The target is the ribonuclease P protein component.

Target sequence: MLNKKERLTKKEFDRFFSSGRRFHSPLFTLIHSQETSFHGAVVVGKKVFKRAVDRNRLRRRLYNILYRLSRESEQSGVYIILTKPQAGMVSFDELKKALESLVTQSLKTRT

Starting antibody Fv, numbered sequentially along each chain: VH: QVQLQESGPGLVKPSQTLSLTCSFSGFDFTEMFQAVGWIRQPSGKGLEWLAHIWSSGVTQYNPSLKSRLTISKDTSKNQVSLKITSVTAADTAVYFCAHEDLLDQYLDYWGQGTLVTVSS VL: DIQMTQSTSSLSASVGDRVTITCRASQSVTNDVNWYQQKPGKAVKLLIYYASNLESGVPSRFSGSGSGTDYTLTISSLQQEDFATYFCQQHYYTPLTFGQGTKLEIK

Backbone model:
Amino acid sequence: MLNKKERLTKKEFDRFFSSGRRFHSPLFTLIHSQETSFHGAVVVGKKVFKRAVDRNRLRRRLYNILYRLSRESEQSGVYIILTKPQAGMVSFDELKKALESLVTQSLKTRT
Amino acid sequence: QVQLQESGPGLVKPSQTLSLTCSFSGFDFTEMFQAVGWIRQPSGKGLEWLAHIWSSGVTQYNPSLKSRLTISKDTSKNQVSLKITSVTAADTAVYFCAHEDLLDQYLDYWGQGTLVTVSS
Amino acid sequence: DIQMTQSTSSLSASVGDRVTITCRASQSVTNDVNWYQQKPGKAVKLLIYYASNLESGVPSRFSGSGSGTDYTLTISSLQQEDFATYFCQQHYYTPLTFGQGTKLEIK
């Protein structure tokens, strides 16, 4: 789970949403920016789940995946995850693999 | 219910500035992740995206037209405006405004459109 | 820029027919494709979002499918009110781009 310092404020979100590079998969859009510290935001819309409890559960799962990635791999930058409707229809293992692949893709463009 | 209505001059002379207004209701443009976009359709042709303005004030423009476009908002009046400078006959089209929520990423509600003719 | 191509500009069919409208992207767009219906004098209507998801209030005879570069809109049993022009649209990158449209004419 990301701590408070690792989450984006509203103002930070708006800045990185506009300036970040976009990477796509069928489950997510990742917006990535190069920064010296690690920050993450996960956005889950009503079209993924109608009920807020279900959206919050998915959000927590994706934050946990980001947290592990930040500790186990290259730990810098800002990561905004926009979820697509299909993300509500797949297993946790599929979510994890898809997000890891997308994050890895975003890091390759740094070199 | 979300509703949008375009208004414009109907007729504009070449080289002048075209000004359009989108008046909307049914969503709160002070909330995060809301946008109004402009799309046009020349007679008998396809749809061309022009610009978006987000509730945050962030703007996005079609690069092919960016030097001539200005999109702005007046949140207190529930209005979004588009200006197109130096118009020509190629700018003759029906102009639509439409709503988007960032969480959904599609244009879920559109206005009925307003025809603008550029003619001498 | 990503080009969206609807190779068929006009299609004639009868009430009750199954109709398929195709759309090709110039690169993979990872299901970031929406479908819209346009009727003369009416606001454009969203039908399908993210390639295959039916918008609320849209009849179940409409469906979408596809992946990568190739996407389809299907009407399983054409009705009189389905006479309209249909557009695909990608939202993978800006500028947002639309297919040229397919006009569905009922015999």

All structures and binding outcomes described here come from a model, and none has been measured.

## Variant 1: VH L102I

VH Leu102, in CDR-H3, lies against the target's Phe13 and Phe17. With isoleucine in its place, predicted affinity rises sharply, and this variant becomes the baseline for the next comparison.

Ile102 retains only the Phe17 contact. Elsewhere, VH Trp54 reaches target Ser18, and VH Leu103 trades target Gly45 for Phe17. Isoleucine is as hydrophobic as leucine but branches closer to the backbone, so the gain probably reflects a better-shaped fit against this aromatic patch.

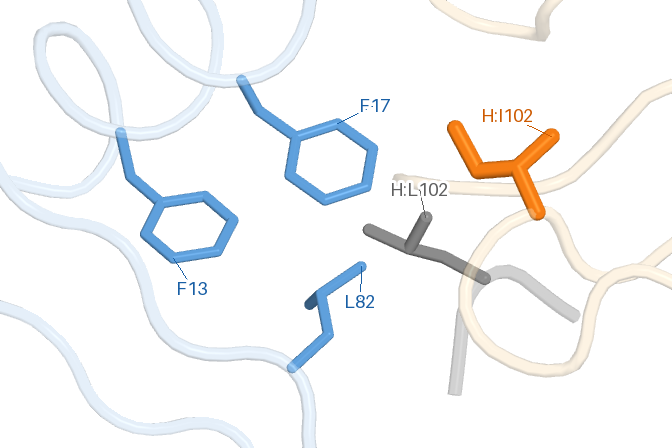
VH L102I beside target Phe13, Phe17 and Leu82, with the old side chain in gray, the new one in orange and target residues in blue. The close-ups each come from a single predicted structure, whose polar contacts are dashed; the text goes by what most predictions agree on, which may be fewer bonds.

## Variant 2: VL D32K

VL Asp32, in CDR-L1, forms a hydrogen bond with target His24 and a salt bridge with target Lys84. Lysine reverses its charge, and the variant scores far below the baseline.

The model finds no reliable binding arrangement. The likely cause is that an attraction to Lys84 has become a repulsion.

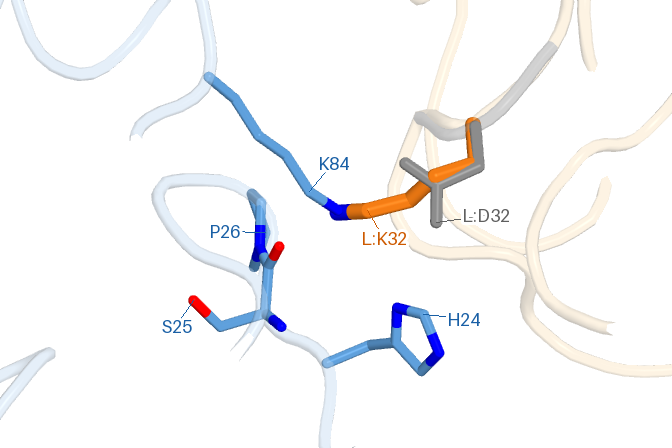
VL D32K, laid onto the earlier design's pose, with target His24, Ser25, Pro26 and Lys84.

## Variant 3: VH M32L/F33E

Two CDR-H1 neighbours change together: VH Met32, which touches target Lys10, and VH Phe33, which rests on target Phe13. The pair comes out far behind in the prediction.

No dependable complex emerges. Putting a carboxylate against a phenylalanine ring is plausibly costly, although the shorter, branched leucine may also contribute.

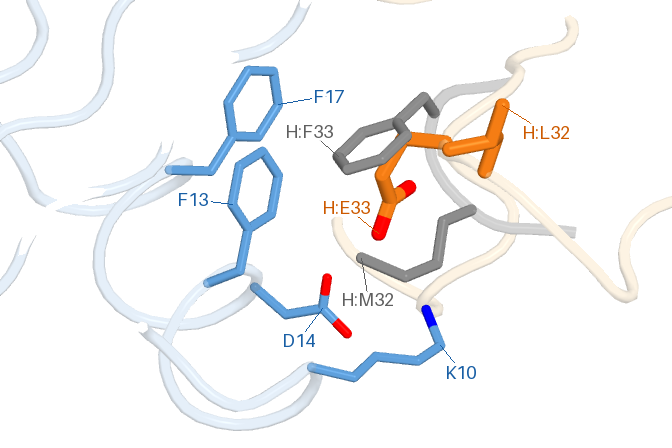
VH M32L/F33E with target Lys10, Phe13, Asp14 and Phe17.

## Variant 4: VL Y49F/Y92R

The framework residue VL Tyr49 contacts target Lys47 and Pro85. VL Tyr92, in CDR-L3, lies against target His24 and shares a backbone hydrogen bond with it. When they become phenylalanine and arginine, predicted affinity falls steeply.

The binder's placement is too uncertain to assign contacts. Phenylalanine removes only a hydroxyl, whereas arginine exchanges a ring for a positive charge near a basic surface. Arginine is thus the stronger suspect, but the effects cannot be separated.

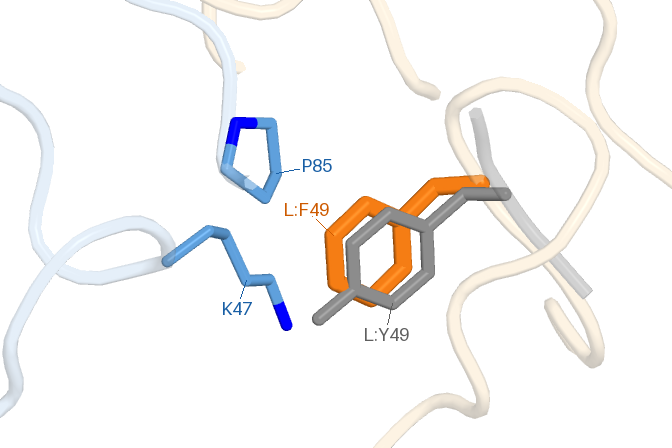
VL Y49F with target Lys47 and Pro85.

## Variant 5: VH Y106K/VL T30K

In the baseline, VH Tyr106 of CDR-H3 only grazes target Lys47, while VL Thr30 of CDR-L1 meets target Ser25 and Pro26. Lysine replaces both. The result scores well below the baseline, a large loss.

The model cannot place this variant with confidence. Two added positive charges probably sit poorly near the target's Lys47 and Lys84, though either replacement could account for the loss.

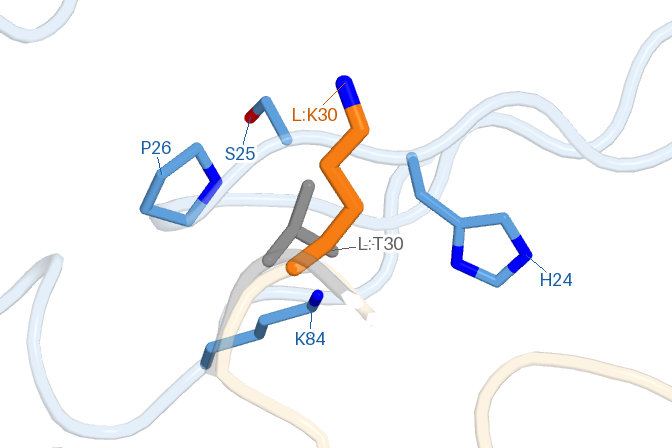
VL T30K, superimposed on the earlier design's pose, with target His24, Ser25, Pro26 and Lys84.

## Variant 6: VH W54F

VH Trp54, in CDR-H2, leans on Phe17 and Ser18 of a target helix. Phenylalanine keeps an aromatic ring here with less bulk. It comes out far ahead in the prediction and joins VH L102I in the baseline.

Phe54 contacts target Asp14 and Phe17. VH Thr30 gains a backbone hydrogen bond to target Lys10, VH Ser56 also reaches that lysine, and VH Met32 meets target Phe13, while VH Leu103 leaves Phe17. The smaller ring appears to let CDR-H1 and CDR-H2 settle more closely along the helix.

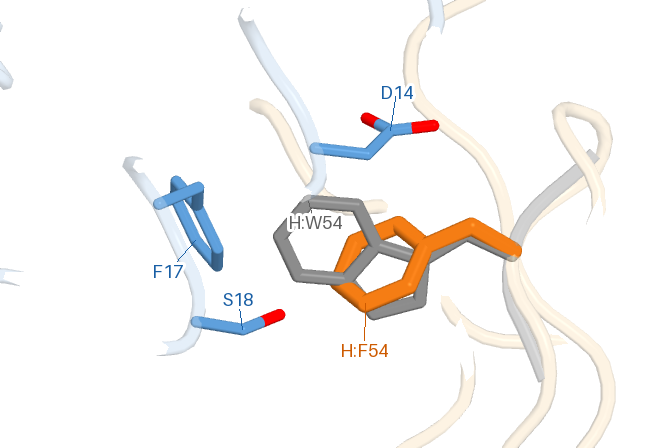
VH W54F, with the old binder laid onto the new pose, beside target Asp14, Phe17 and Ser18.

## Variant 7: VH S55A

VH Ser55, in CDR-H2, makes only glancing contact with target Lys10. Alanine removes its hydroxyl. Predicted affinity is essentially unchanged, and the baseline keeps serine.

Ala55 has no persistent partner on the target, which suggests that this position adds little to the interface.

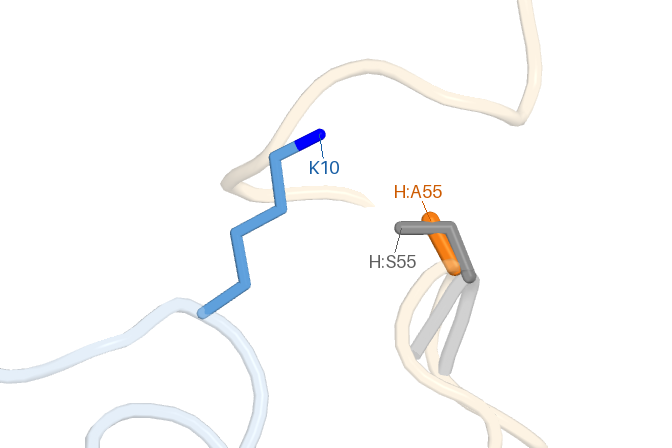
VH S55A with target Lys10.

## Variant 8: VL D32E/Y50Q

VL Asp32 pairs with target Lys84. VL Tyr50, in CDR-L2, covers target Lys84 and Pro85 and has a backbone hydrogen bond to target Gln86. With a longer acid at the first position and glutamine at the second, the variant scores below the baseline.

Glu32 preserves the salt bridge and hydrogen-bonds to target His24, but Gln50 touches only Lys84. VL Thr30 loses its hydrogen bonds to Lys84, and VH Thr30 loses its bond to target Lys10. The cost may come from removing the ring over Pro85, from a shift imposed by the longer acid, or from both.

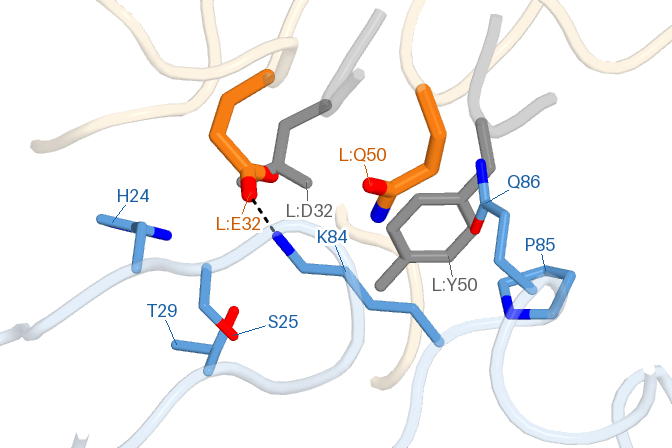
VL D32E/Y50Q with target His24, Lys84, Pro85 and Gln86.

## Variant 9: VH S56G/VL Y92R

VH Ser56, in CDR-H2, nestles among target Lys10, Lys11 and Asp14, hydrogen-bonding to the last. It becomes glycine, while VL Tyr92, against target His24, becomes arginine. Predicted affinity falls a long way.

Gly56 makes a backbone hydrogen bond to Asp14 but loses the surrounding packing. Arg92 still touches and hydrogen-bonds to His24, while VL Thr30 loses its contacts with target His24 and Lys84. Both variants carrying Y92R fare badly, which casts suspicion on arginine without isolating it.

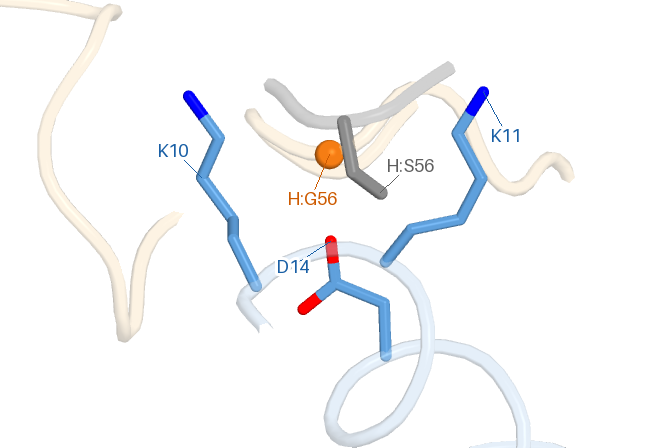
VH S56G with target Lys10, Lys11 and Asp14.

## Variant 10: VH D104S

VH Asp104, in CDR-H3, lies against target Lys47 without forming a salt bridge. The serine variant scores level with the baseline and is not carried forward.

Ser104 only brushes the lysine. The acid seems dispensable, perhaps because VL Glu55 already supplies Lys47 with a charged partner.

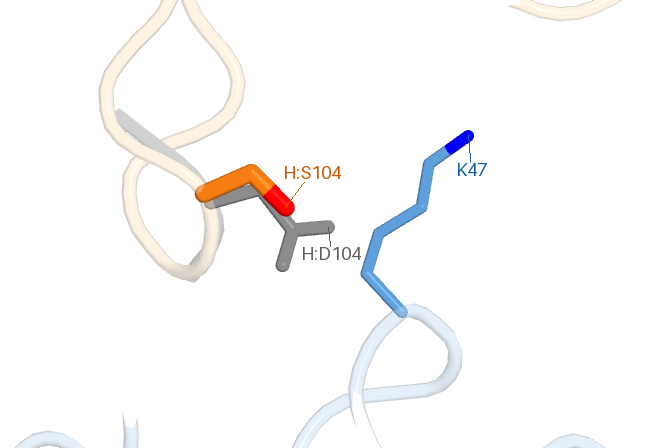
VH D104S with target Lys47.

## Variant 11: VH T30S

VH Thr30, in CDR-H1, engages target Lys10 through a backbone hydrogen bond. Serine removes one methyl group. The prediction hardly moves, so threonine stays.

Ser30 makes the same bond, and the methyl group evidently contributes little.

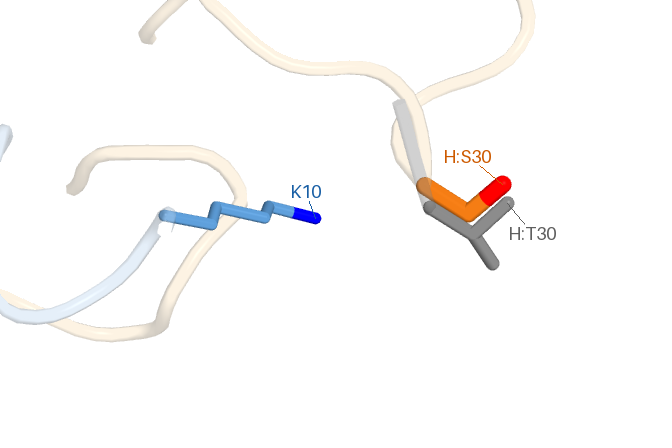
VH T30S with target Lys10.

## Variant 12: VH T30D

Replacing the same VH Thr30 with aspartate puts a negative charge near its partner, target Lys10. This variant comes out neither ahead nor behind in the prediction, and the baseline stands.

Asp30 keeps the backbone hydrogen bond and adds no salt bridge. Three side chains behave alike here, probably because the main chain does the work.

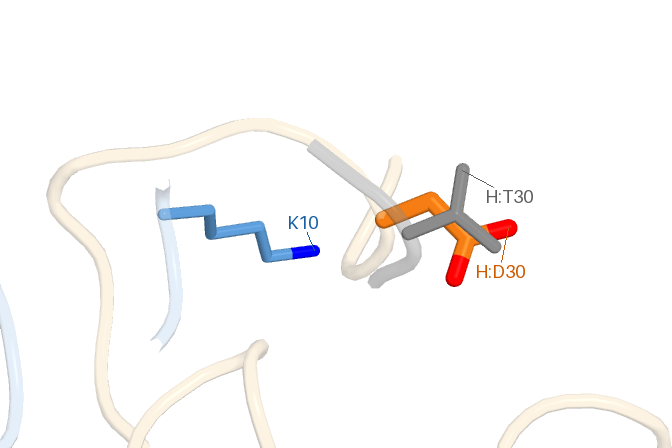
VH T30D with target Lys10.

## Variant 13: VH L103A/VL T30I

VH Leu103, in CDR-H3, touches target Val43. VL Thr30 contacts target His24 and Ser25 and hydrogen-bonds to target Lys84. The first shrinks to alanine and the second becomes nonpolar isoleucine. Predicted affinity rises, and both replacements enter the baseline.

Ala103 just skims target Val43 and Gly45, while Ile30 rests on His24 and Pro26 without the Lys84 bonds. VH Phe33 now reaches Val43, VH Ile102 regains target Phe13, and VH Gln105 moves from target Phe17 to Leu82, although VH Asp104 leaves target Lys47. Alanine may make room for its neighbours, and isoleucine may suit the proline ring, but the gain belongs to the pair.

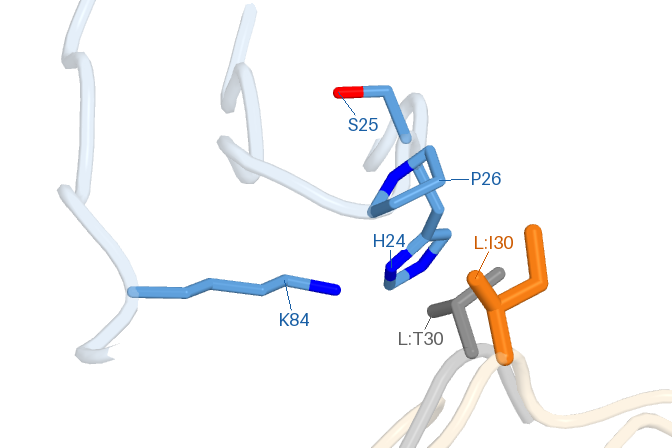
VL T30I with target His24, Ser25, Pro26 and Lys84.

## Variant 14: VL I30T/Y93G

VL Ile30, against target His24 and Pro26, returns to threonine. VL Tyr93 of CDR-L3, which lies on target Arg22, becomes glycine. The variant scores about even with the baseline, which is retained.

Thr30 touches His24 and recovers its hydrogen bonds to target Lys84, while Gly93 makes no lasting contact. Both replacements may be nearly neutral, which would point to VH L103A as the source of the preceding gain, but they could also cancel each other.

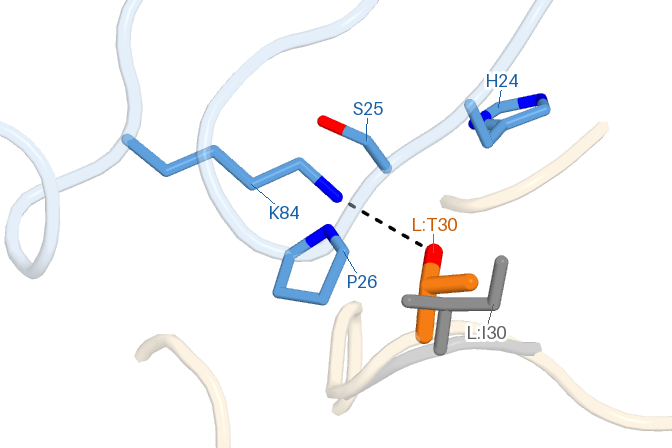
VL I30T with target His24, Ser25, Pro26 and Lys84.

## Variant 15: VH S56R

Arginine replaces VH Ser56, the small residue lodged among target Lys10, Lys11 and Asp14. The variant comes out far behind in the prediction.

No trustworthy arrangement of the complex is found. Although arginine could in principle pair with Asp14, it is probably too bulky for this space, and its charge would lie beside two lysines.

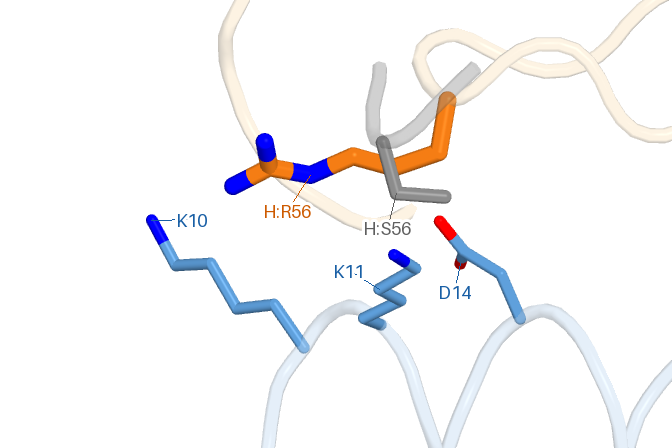
VH S56R with target Lys10, Lys11 and Asp14.

## Variant 16: VH M32F/Q105M

VH Met32 spans target Lys10 and Phe13, and VH Gln105, in CDR-H3, touches target Leu82. With phenylalanine and methionine in their respective places, predicted affinity falls.

Phe32 contacts target Thr9 and Lys10 but loses Phe13. Met105 stays on Leu82, and VL Asn53 gains a contact with target Pro85. A rigid ring may follow the helix less well than flexible methionine, though the loss of the glutamine amide could also matter.

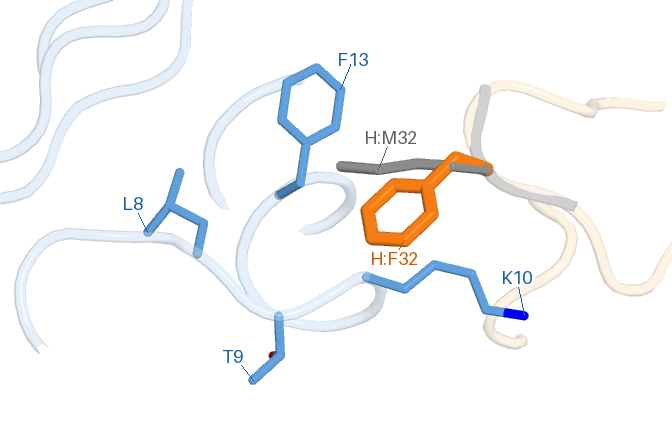
VH M32F with target Leu8, Thr9, Lys10 and Phe13.

## The best design and what the predictions favor

The best design overall is variant 13, which carries VH W54F/L102I/L103A and VL T30I. It scores far above the starting antibody, and its interface is predicted with confidence.

Final sequence: VH: QVQLQESGPGLVKPSQTLSLTCSFSGFDFTEMFQAVGWIRQPSGKGLEWLAHIFSSGVTQYNPSLKSRLTISKDTSKNQVSLKITSVTAADTAVYFCAHEDIADQYLDYWGQGTLVTVSS VL: DIQMTQSTSSLSASVGDRVTITCRASQSVINDVNWYQQKPGKAVKLLIYYASNLESGVPSRFSGSGSGTDYTLTISSLQQEDFATYFCQQHYYTPLTFGQGTKLEIK

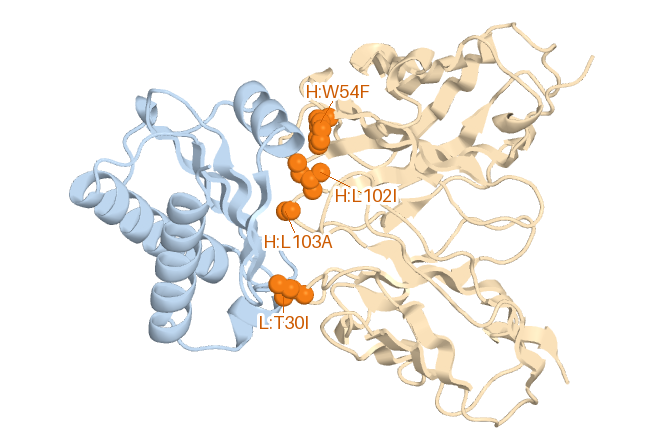
The whole final complex, with the target in pale blue, the binder in pale orange and side chains that differ from the start as orange spheres.

Along the target helix from Lys10 to Ser18, the predictions favor hydrophobic VH side chains of well-matched size. The clearest evidence is for Phe54 and Ile102, both against target Phe17 and each a large gain on its own. VH Met32 and Phe33 cover target Phe13, and the small, polar VH Ser56 hydrogen-bonds to target Asp14. Alanine at VH 103 is favored in combination with isoleucine at VL 30.

On the target's basic side, the predictions favor acids and aromatic rings from VL. Asp32 pairs with target Lys84, and Glu55, which is never varied, pairs with target Lys47. VL Tyr49 and Tyr50 cover target Pro85, and VL Tyr92 lies on target His24, although these rings are tested only in paired replacements. VH positions 30, 55 and 104 tolerate the small side chains tried.

Above all, the predictions argue against adding positive charge at this interface: every variant that introduces lysine or arginine falls far behind, including the single replacements at VL 32 and VH 56. More tentatively, they disfavor exchanging the rings at VH 33 and VL 50 for polar side chains.